A minibinder for the short-chain dehydrogenase RED1

The starting design was a helical protein of 90 residues, set against the C-terminal region of the short-chain dehydrogenase RED1 from Pyricularia oryzae. All structures and binding outcomes here came from computational prediction, and none was measured.

Target sequence: MGPGKEKFALITGCGDGGIGHALANNFVQNGFIVIATLLPHESRTHLEHAKIHVIDLDVTKEDQMIPFRSTLEEITGGTLDVLVNNAGICYTMTAADTDVKQVEKMFAVNVFGPMRLVHHLHRMLIAAPRGVIVNIGSIGGVCPYVFGASYNATKAALHHWGNTLRVEMKPFGVHVVNIISGEVATNILKSDVRDNRTLPEDSVYAPLAQLFKDHVNRTPDAMSPDDYARGVVAMVQRRSLPAWFWHGNATGFIWTLDSFFPRTIWDWLFTRWFKLENLVGTQG

Starting binder sequence: MSEEYKGLSEEEFEKAAEKIAKKYGLSKKEFYIKVADTLWEVSKDVGDFGFDPEEIYEEFKKINKDERLLKAFKEYIEEIEKLREEKKKN

A model of the two together, with the target as the first chain:
Amino acid sequence: MGPGKEKFALITGCGDGGIGHALANNFVQNGFIVIATLLPHESRTHLEHAKIHVIDLDVTKEDQMIPFRSTLEEITGGTLDVLVNNAGICYTMTAADTDVKQVEKMFAVNVFGPMRLVHHLHRMLIAAPRGVIVNIGSIGGVCPYVFGASYNATKAALHHWGNTLRVEMKPFGVHVVNIISGEVATNILKSDVRDNRTLPEDSVYAPLAQLFKDHVNRTPDAMSPDDYARGVVAMVQRRSLPAWFWHGNATGFIWTLDSFFPRTIWDWLFTRWFKLENLVGTQG
Amino acid sequence: MSEEYKGLSEEEFEKAAEKIAKKYGLSKKEFYIKVADTLWEVSKDVGDFGFDPEEIYEEFKKINKDERLLKAFKEYIEEIEKLREEKKKN
Repeated sequence: MGPGKEKFALITGCGDGGIGHALANNFVQNGFIVIATLLPHESRTHLEHAKIHVIDLDVTKEDQMIPFRSTLEEITGGTLDVLVNNAGICYTMTAADTDVKQVEKMFAVNVFGPMRLVHHLHRMLIAAPRGVIVNIGSIGGVCPYVFGASYNATKAALHHWGNTLRVEMKPFGVHVVNIISGEVATNILKSDVRDNRTLPEDSVYAPLAQLFKDHVNRTPDAMSPDDYARGVVAMVQRRSLPAWFWHGNATGFIWTLDSFFPRTIWDWLFTRWFKLENLVGTQG
Repeated sequence: MSEEYKGLSEEEFEKAAEKIAKKYGLSKKEFYIKVADTLWEVSKDVGDFGFDPEEIYEEFKKINKDERLLKAFKEYIEEIEKLREEKKKN
């Protein structure tokens, strides 16, 4: 009997130097044929490989989905072993200073994109011997760190949508894993940095403007994208998959506090870490 | 209010923390802050540490030499687990 059937992994958001790029390489190293997506104007030279198919895809565009599925069916013969919902953007701002248009865009990518892909691709996942959907989530979907209100909301939405999806897909033999990602040294913060995001001058949080700027411009000393990808691809290949996979810097800390302490532990910690006590009395 | 089942209410967590912290001469606030700060430093040193309590305790001990705090933390975790088991039986 010849070699087993080829395995196919689709990864969204494979920009240079990010988690998607590292995942594409690691899946190839583990014998998968990879379909990696990029936005049309992004460089693709980092993905040149005989086992990587690079396809333009904007997950926010419904009208791209049927042509995209047709291209996938041609490549795979009708099956898809792994879907990684990795495409994502961030927008750092206090809840009170939120520009809703930025939040709408963030939901379109981080939440509606995965929903759209599953709507169009679930039959290909069911057709695979052991289909797996991986949602790249965040500790922000679990803990309420300051300045992350809208981003955290998108990741919480992704996590809970993934929870229900896991239950619904189980009868069809398709597994769903939410990855609760800690800090990874990636380019996810680029939109905040590129836009030089600052607090509005009239913000009630204006006394924290320097702390906000430091937060936006941080460069995490964190797990490399390659190490992160190695852990994810190893996890996907396990016989038994977890519902939630806590992975990356700080996840042990967040998990421990989330599991054994009251929800208000975060109020105490983040008030201190983000100097929120300095705001007391500033508005009257 | 939909709460994913953690086994305990906010009040039950708070009461356990107050009881254990007091036994070791700590306020609840001191207990929370010192434990959280230590766990944060552990997570920076070892990155993604395992979710095995014994592993956590060993790394905790390396970072924070306050034996009183470690004993309080261990007893707190044990108390939470005990209370969760009692709720499952009811």

Residues numbered up to 90 belong to the binder, and all higher numbers to the target. The binder's second helix lay across a hydrophobic surface, with Tyr32 against Phe261, Pro262 and Ile265, Leu39 against Phe253 and Thr256, and Trp40 against Phe253 and Trp273. Asp37 formed a salt bridge with Arg272. The first helix met the target's Phe260 to Arg263 stretch, the fourth gathered around Phe260 and Phe261, and the loop carrying Phe49 and Phe51 reached toward Gly252 and Trp255. Each step added mutations to the best design so far, called the parent.

1. E10D + F13Y + F51K ranked higher than the starting design and became the parent. In the first helix, Asp10 kept the glutamate's contacts with Pro262 and Arg263, while Tyr13 preserved the ring packing on Phe260, Phe261 and Pro262 and added a hydrogen bond to the Ser259 backbone. In the loop, Lys51 gave up Trp246 and Gly252 but stayed against Trp255 and hydrogen-bonded to Thr251. The new polar contacts may have helped, though the three mutations could not be credited separately.

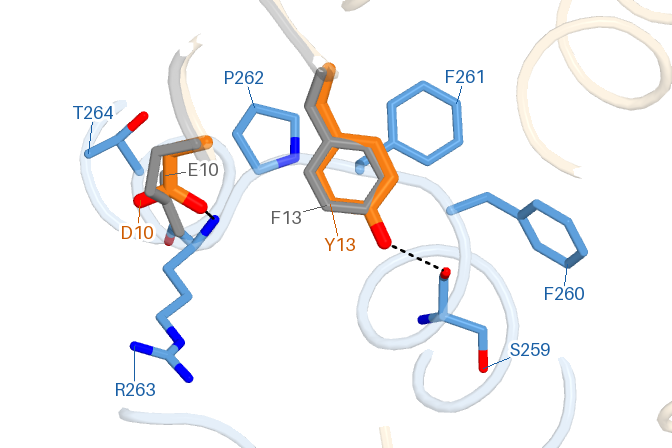
F13Y and E10D beside target residues Ser259 to Thr264, with old side chains in gray, new ones in orange and the target's residues in blue. Dashes in these pictures mark polar contacts in a single prediction; the discussion ignores those that don't recur across predictions.

2. With E14F, computed binding went down. Phenylalanine lay against the target's Pro262 just as the first-helix glutamate had, and Tyr13 lost its hydrogen bond to Ser259. The ring found no new partner, so this position probably had little use for more hydrophobic surface.

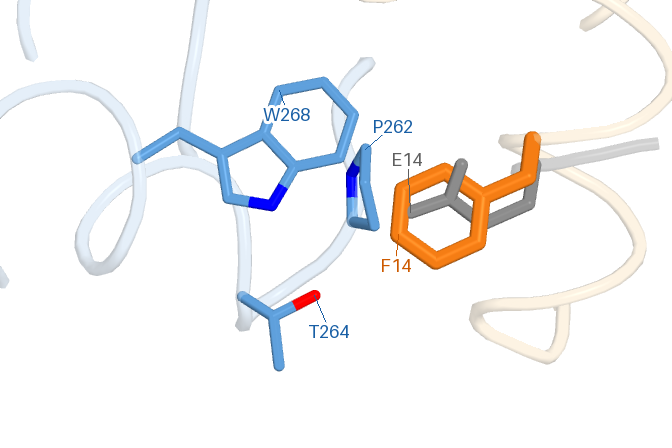
E14F with target residues Pro262, Thr264 and Trp268.

3. E4Y + W40E + I77G was far inferior by the score. Glu40 still faced Phe253 and Trp273, but now offered these rings a carboxylate in place of an indole. Gly77, in the fourth helix, barely reached Phe260, and Tyr4 lost the glutamate's faint contact with Arg263. A charge among aromatics and a glycine within a helix were both plausible causes.

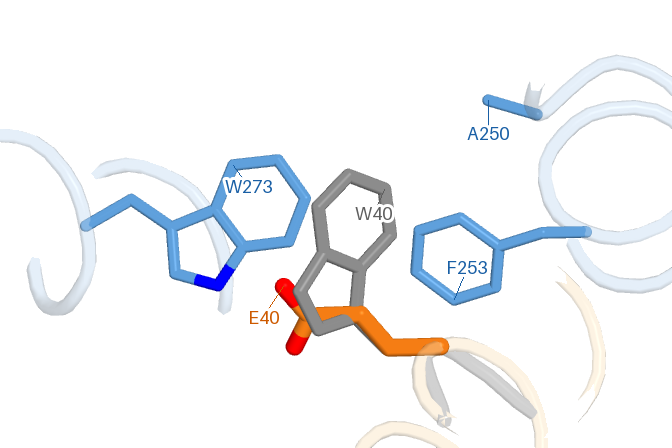
W40E with target residues Ala250, Phe253 and Trp273.

4. D10K + Y13I + L39F was much less likely to bind, by the model. The binder could not be placed with confidence, so there were no new contacts to read. Lysine might have been repelled by the target's Arg263, isoleucine lacked the ring and hydroxyl of Tyr13, and phenylalanine might have crowded Phe253 and Thr256, but these remained guesses.

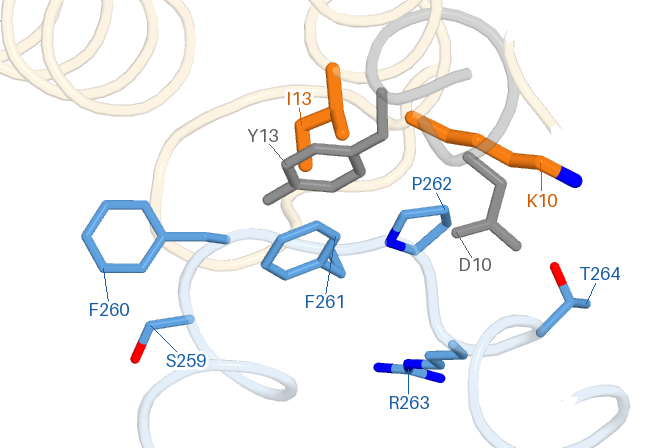
Y13I and D10K with target residues Ser259 to Thr264.

5. S43R + I56T ranked lower than the parent. Arg43, late in the second helix, rested on Ala250, which serine had only grazed. In the third helix, Ile56 had covered Trp255 and Thr256, whereas the smaller, more polar threonine made no steady contact. That loss may have outweighed the gains, which included a salt bridge from Lys44 to the target's Asp221.

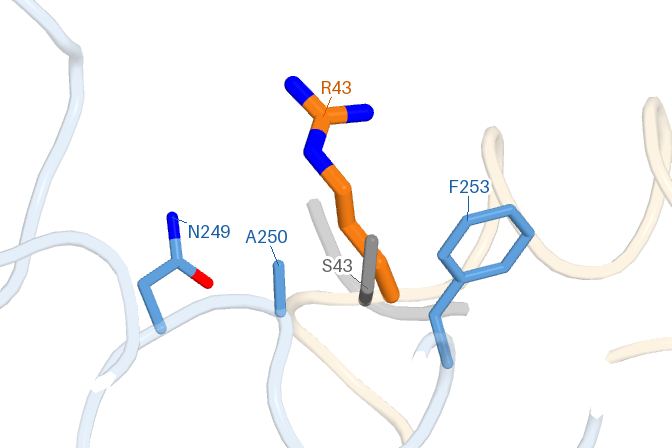
S43R with target residues Asn249, Ala250 and Phe253.

6. V35M sent computed binding sharply down. Methionine touched Phe261 as valine had, and the binder even gained packing from Tyr32 to Trp268 and from Ser43 to Phe253. The contacts did not explain the drop, although the longer side chain may have fitted poorly in this part of the second helix.

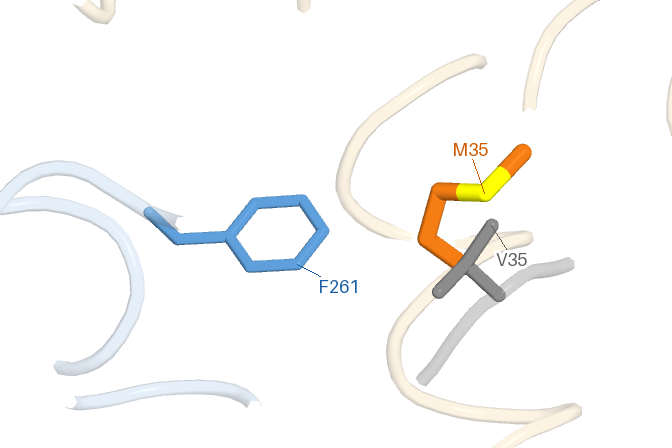
V35M with target residue Phe261.

7. S2L + I33M + G47N was inferior by the score. Leu2 left Trp244 and only brushed Asn163, while Met33 kept the isoleucine's contact with Trp268. Asn47 reached Met223, Gly248 and Asn249, and a backbone hydrogen bond to Thr251 replaced the one between Gly47 and Ala250. Glycine's conformational freedom may have suited this loop better.

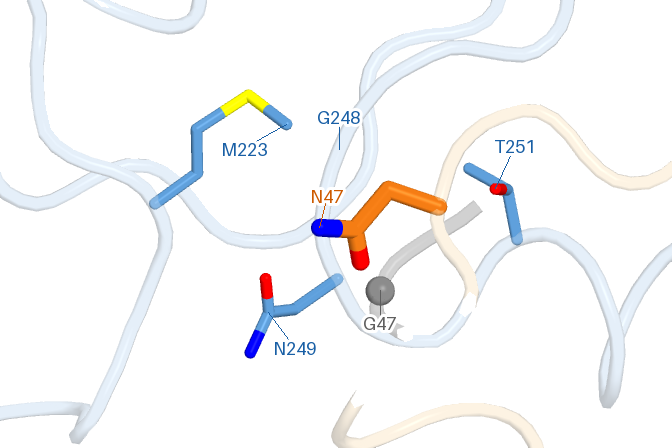
G47N with target residues Met223, Gly248, Asn249 and Thr251, the old binder laid onto the new pose.

8. I33V + D48L + E81D left the binder less likely to bind, by the model. Val33 met Arg272 instead of Trp268, and Asp81 lost a marginal contact with Phe260. In the loop, Leu48 exchanged a hydrogen bond to Thr251 for packing on Gly252, as Phe49 shifted from Gly252 toward Trp246 and Trp255 and Ile56 left Trp255. Losing the loop's polar anchor was one possible cause.

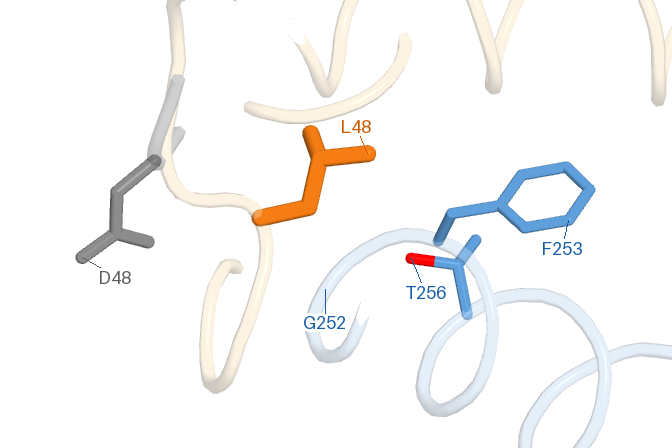
D48L with target residues Gly252, Phe253 and Thr256, the old binder laid onto the new pose.

9. Computed binding fell with D37Q + I56Q. Neutral Gln37 lost the salt bridge to Arg272 and found nothing steady in its place. Gln56 hydrogen-bonded to Thr256 but gave up the isoleucine's packing there and on Trp255. One hydrogen bond apparently did not repay the loss of an ion pair and a hydrophobic contact.

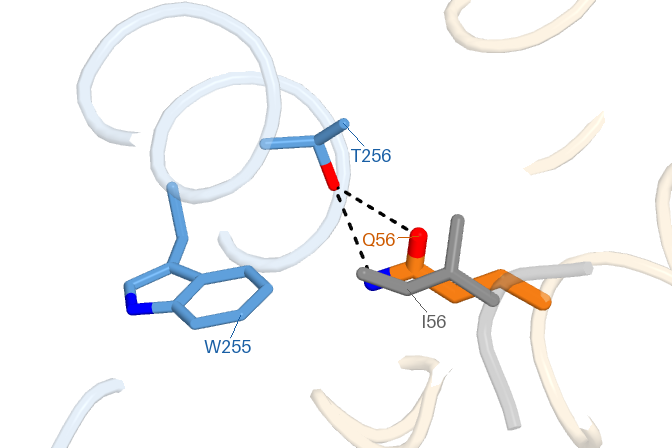
I56Q with target residues Trp255 and Thr256.

10. A36E ranked below the parent. The alanine in the second helix had lightly touched Phe253 and Leu269, and glutamate reached out to form a salt bridge with Arg272. Meanwhile Tyr32 lost Pro262, Val35 lost Phe261, and Tyr13 lost its bond to Ser259. A larger, charged residue in these nonpolar surroundings seemed to unsettle the neighbouring packing.

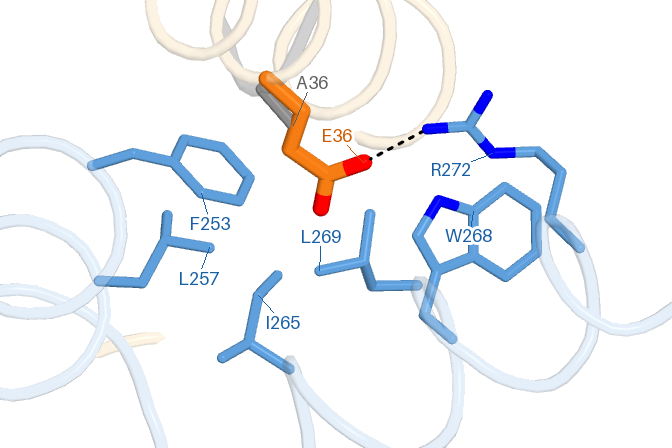
A36E with target residues Phe253, Leu257, Ile265, Trp268, Leu269 and Arg272.

11. Y13G left computed binding essentially unchanged. Glycine gave up the Ser259 hydrogen bond and the ring packing, retaining only a faint contact with Pro262. New contacts from Phe73 to Phe261 and from Lys51 to Gly252 may have compensated. The parent kept Tyr13, but its ring and hydroxyl appeared dispensable, which made them a doubtful explanation for the earlier results.

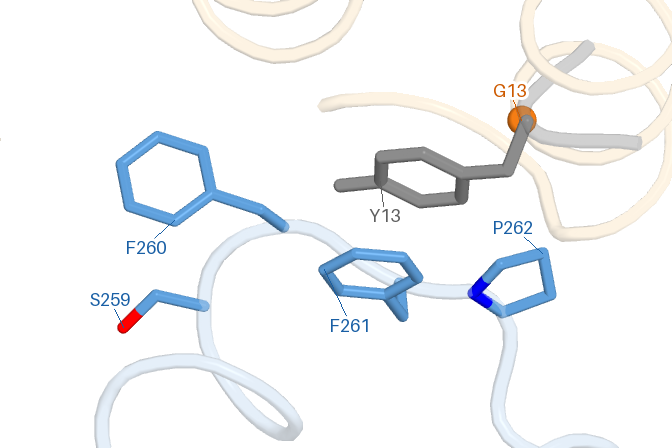
Y13G with target residues Ser259, Phe260, Phe261 and Pro262.

12. L39I was less likely to bind, by the model. Both isomers lay against Phe253 and Thr256, so the contacts offered no explanation. Isoleucine branches closer to the backbone and favors helices less than leucine, and either property could have mattered in the second helix.

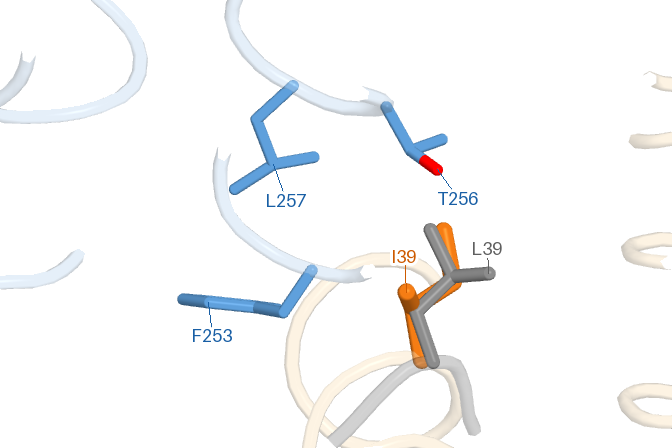
L39I with target residues Phe253, Thr256 and Leu257.

13. Y13I + E14Y + G47R ranked far lower. Ile13 retained Phe261 and Pro262 but lost Ser259 and Phe260, while Tyr14 stayed on Pro262 and added a hydrogen bond to Thr264. Arg47 lost the backbone bond to Ala250 and only skimmed Met223, Gly248 and Asn249, although Ser43 picked up a bond to Ala250. Since the Tyr13 contacts had seemed expendable, suspicion fell on the lost loop glycine, the aromatic at 14 or a poor fit of isoleucine itself.

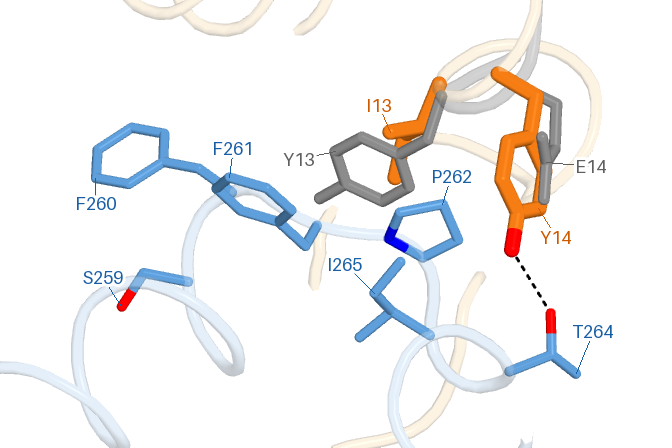
Y13I and E14Y with target residues Ser259 to Pro262, Thr264 and Ile265.

14. G7K + K29E was superior by the score and became the new parent. Lys7, in the N-terminal loop, had no steadier contact than glycine, and Glu29, in the second helix, lay against Trp268 as lysine had. The only addition was Tyr5 against Ser259. The contacts explained little, though an acid at 29 may have better suited the nearby positive charge of the target's Arg272.

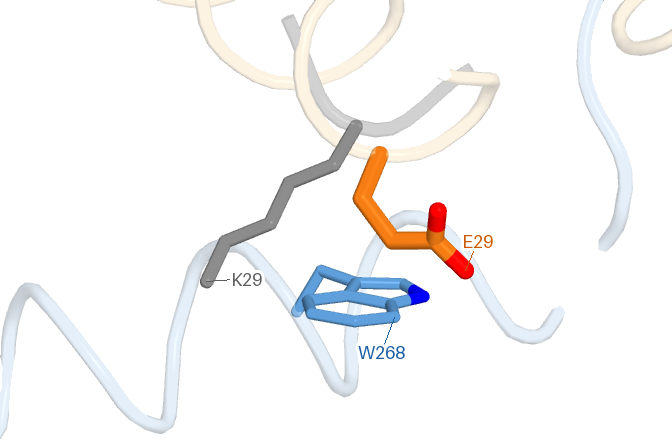
K29E with target residue Trp268.

15. Under S43L + I56A, computed binding dropped steeply. Leu43 settled on Gly252 and Phe253, but Ala56 was too short to hold Trp255 and Thr256. The intervening segment also rearranged: Lys44 took over the backbone bond to Ala250, Gly47 moved to Gly248, and Asp48 lost Gly248 and Thr251. This was the third replacement of Ile56 to accompany a decline, which suggested that its packing mattered, though it was never changed alone.

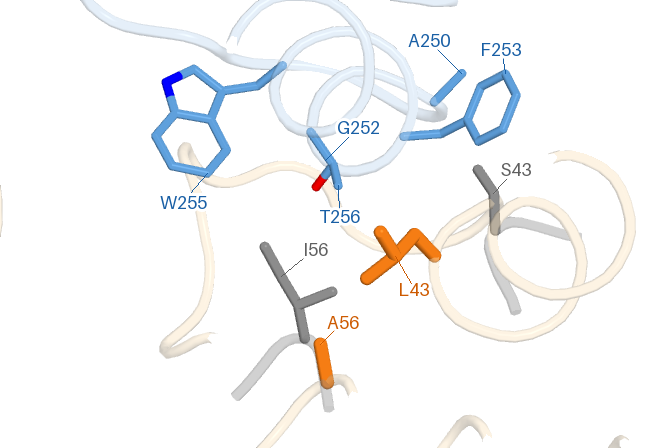
S43L and I56A with target residues Ala250, Gly252, Phe253, Trp255 and Thr256.

16. S43Y raised computed binding and was carried forward. Tyrosine covered Gly252 and Phe253, where serine had made little contact, and its backbone hydrogen-bonded to Ala250. Trp40 gained Ala250 too, and Gly47 traded that residue for backbone bonds to Gly248 and Asn249. The ring probably filled underused space beside Phe253. Leucine had reached the same two residues, so the previous decline may have owed more to Ala56.

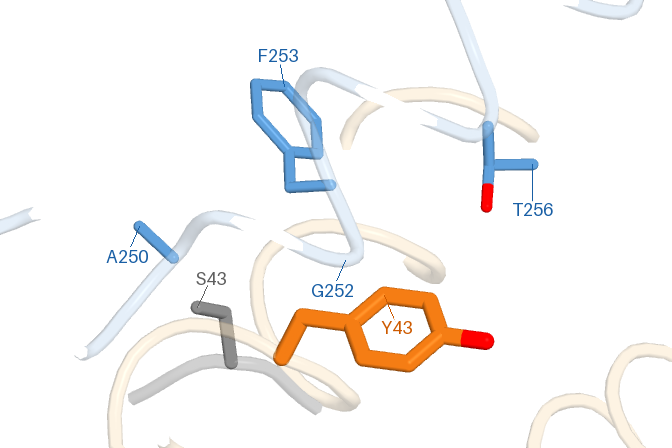
S43Y with target residues Ala250, Gly252, Phe253 and Thr256.

The best design overall carried G7K + E10D + F13Y + K29E + S43Y + F51K. It ranked far higher than the start, and its interface was predicted with confidence. In this model Lys7 formed a salt bridge with the target's Asp258, and Asp10 another with Arg263.

Final binder sequence: MSEEYKKLSDEEYEKAAEKIAKKYGLSKEEFYIKVADTLWEVYKDVGDFGKDPEEIYEEFKKINKDERLLKAFKEYIEEIEKLREEKKKN

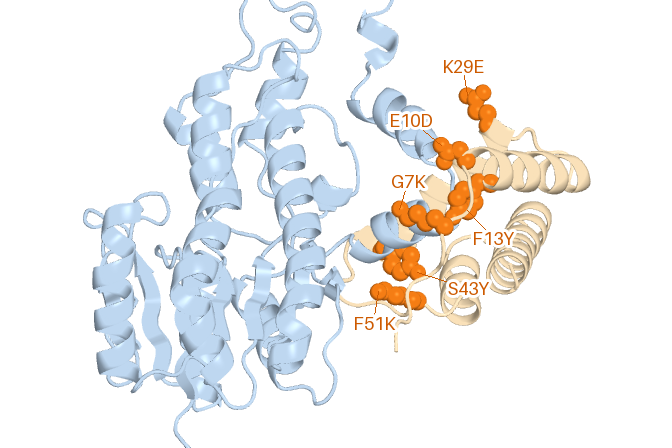
The whole final complex, with the target in pale blue, the binder in pale orange and the side chains that differ from the start as orange spheres.

For this target, the predictions favored close hydrophobic packing with polar contacts around the edge. The target's Phe253 was best served by leucine at binder position 39 and aromatics at 40 and 43, with a small alanine at 36. Phe260 and Phe261 were covered by Tyr32, a compact Val35, Tyr76, Ile77 and Ile80, and Trp255 by Phe49 and Ile56. At the rim, the favored design offered acids at 10 and 37 to Arg263 and Arg272, lysine at 7 to Asp258, and a loop with Gly47 and Asp48 to the stretch from His247 to Ala250. Position 13 tolerated even glycine. Single mutations argued against methionine at 35, glutamate at 36, isoleucine at 39 and phenylalanine at 14. Combined mutations argued, less directly, against a charge at 40, isoleucine at 13, small or polar residues at 56, and replacing the glycine at 47.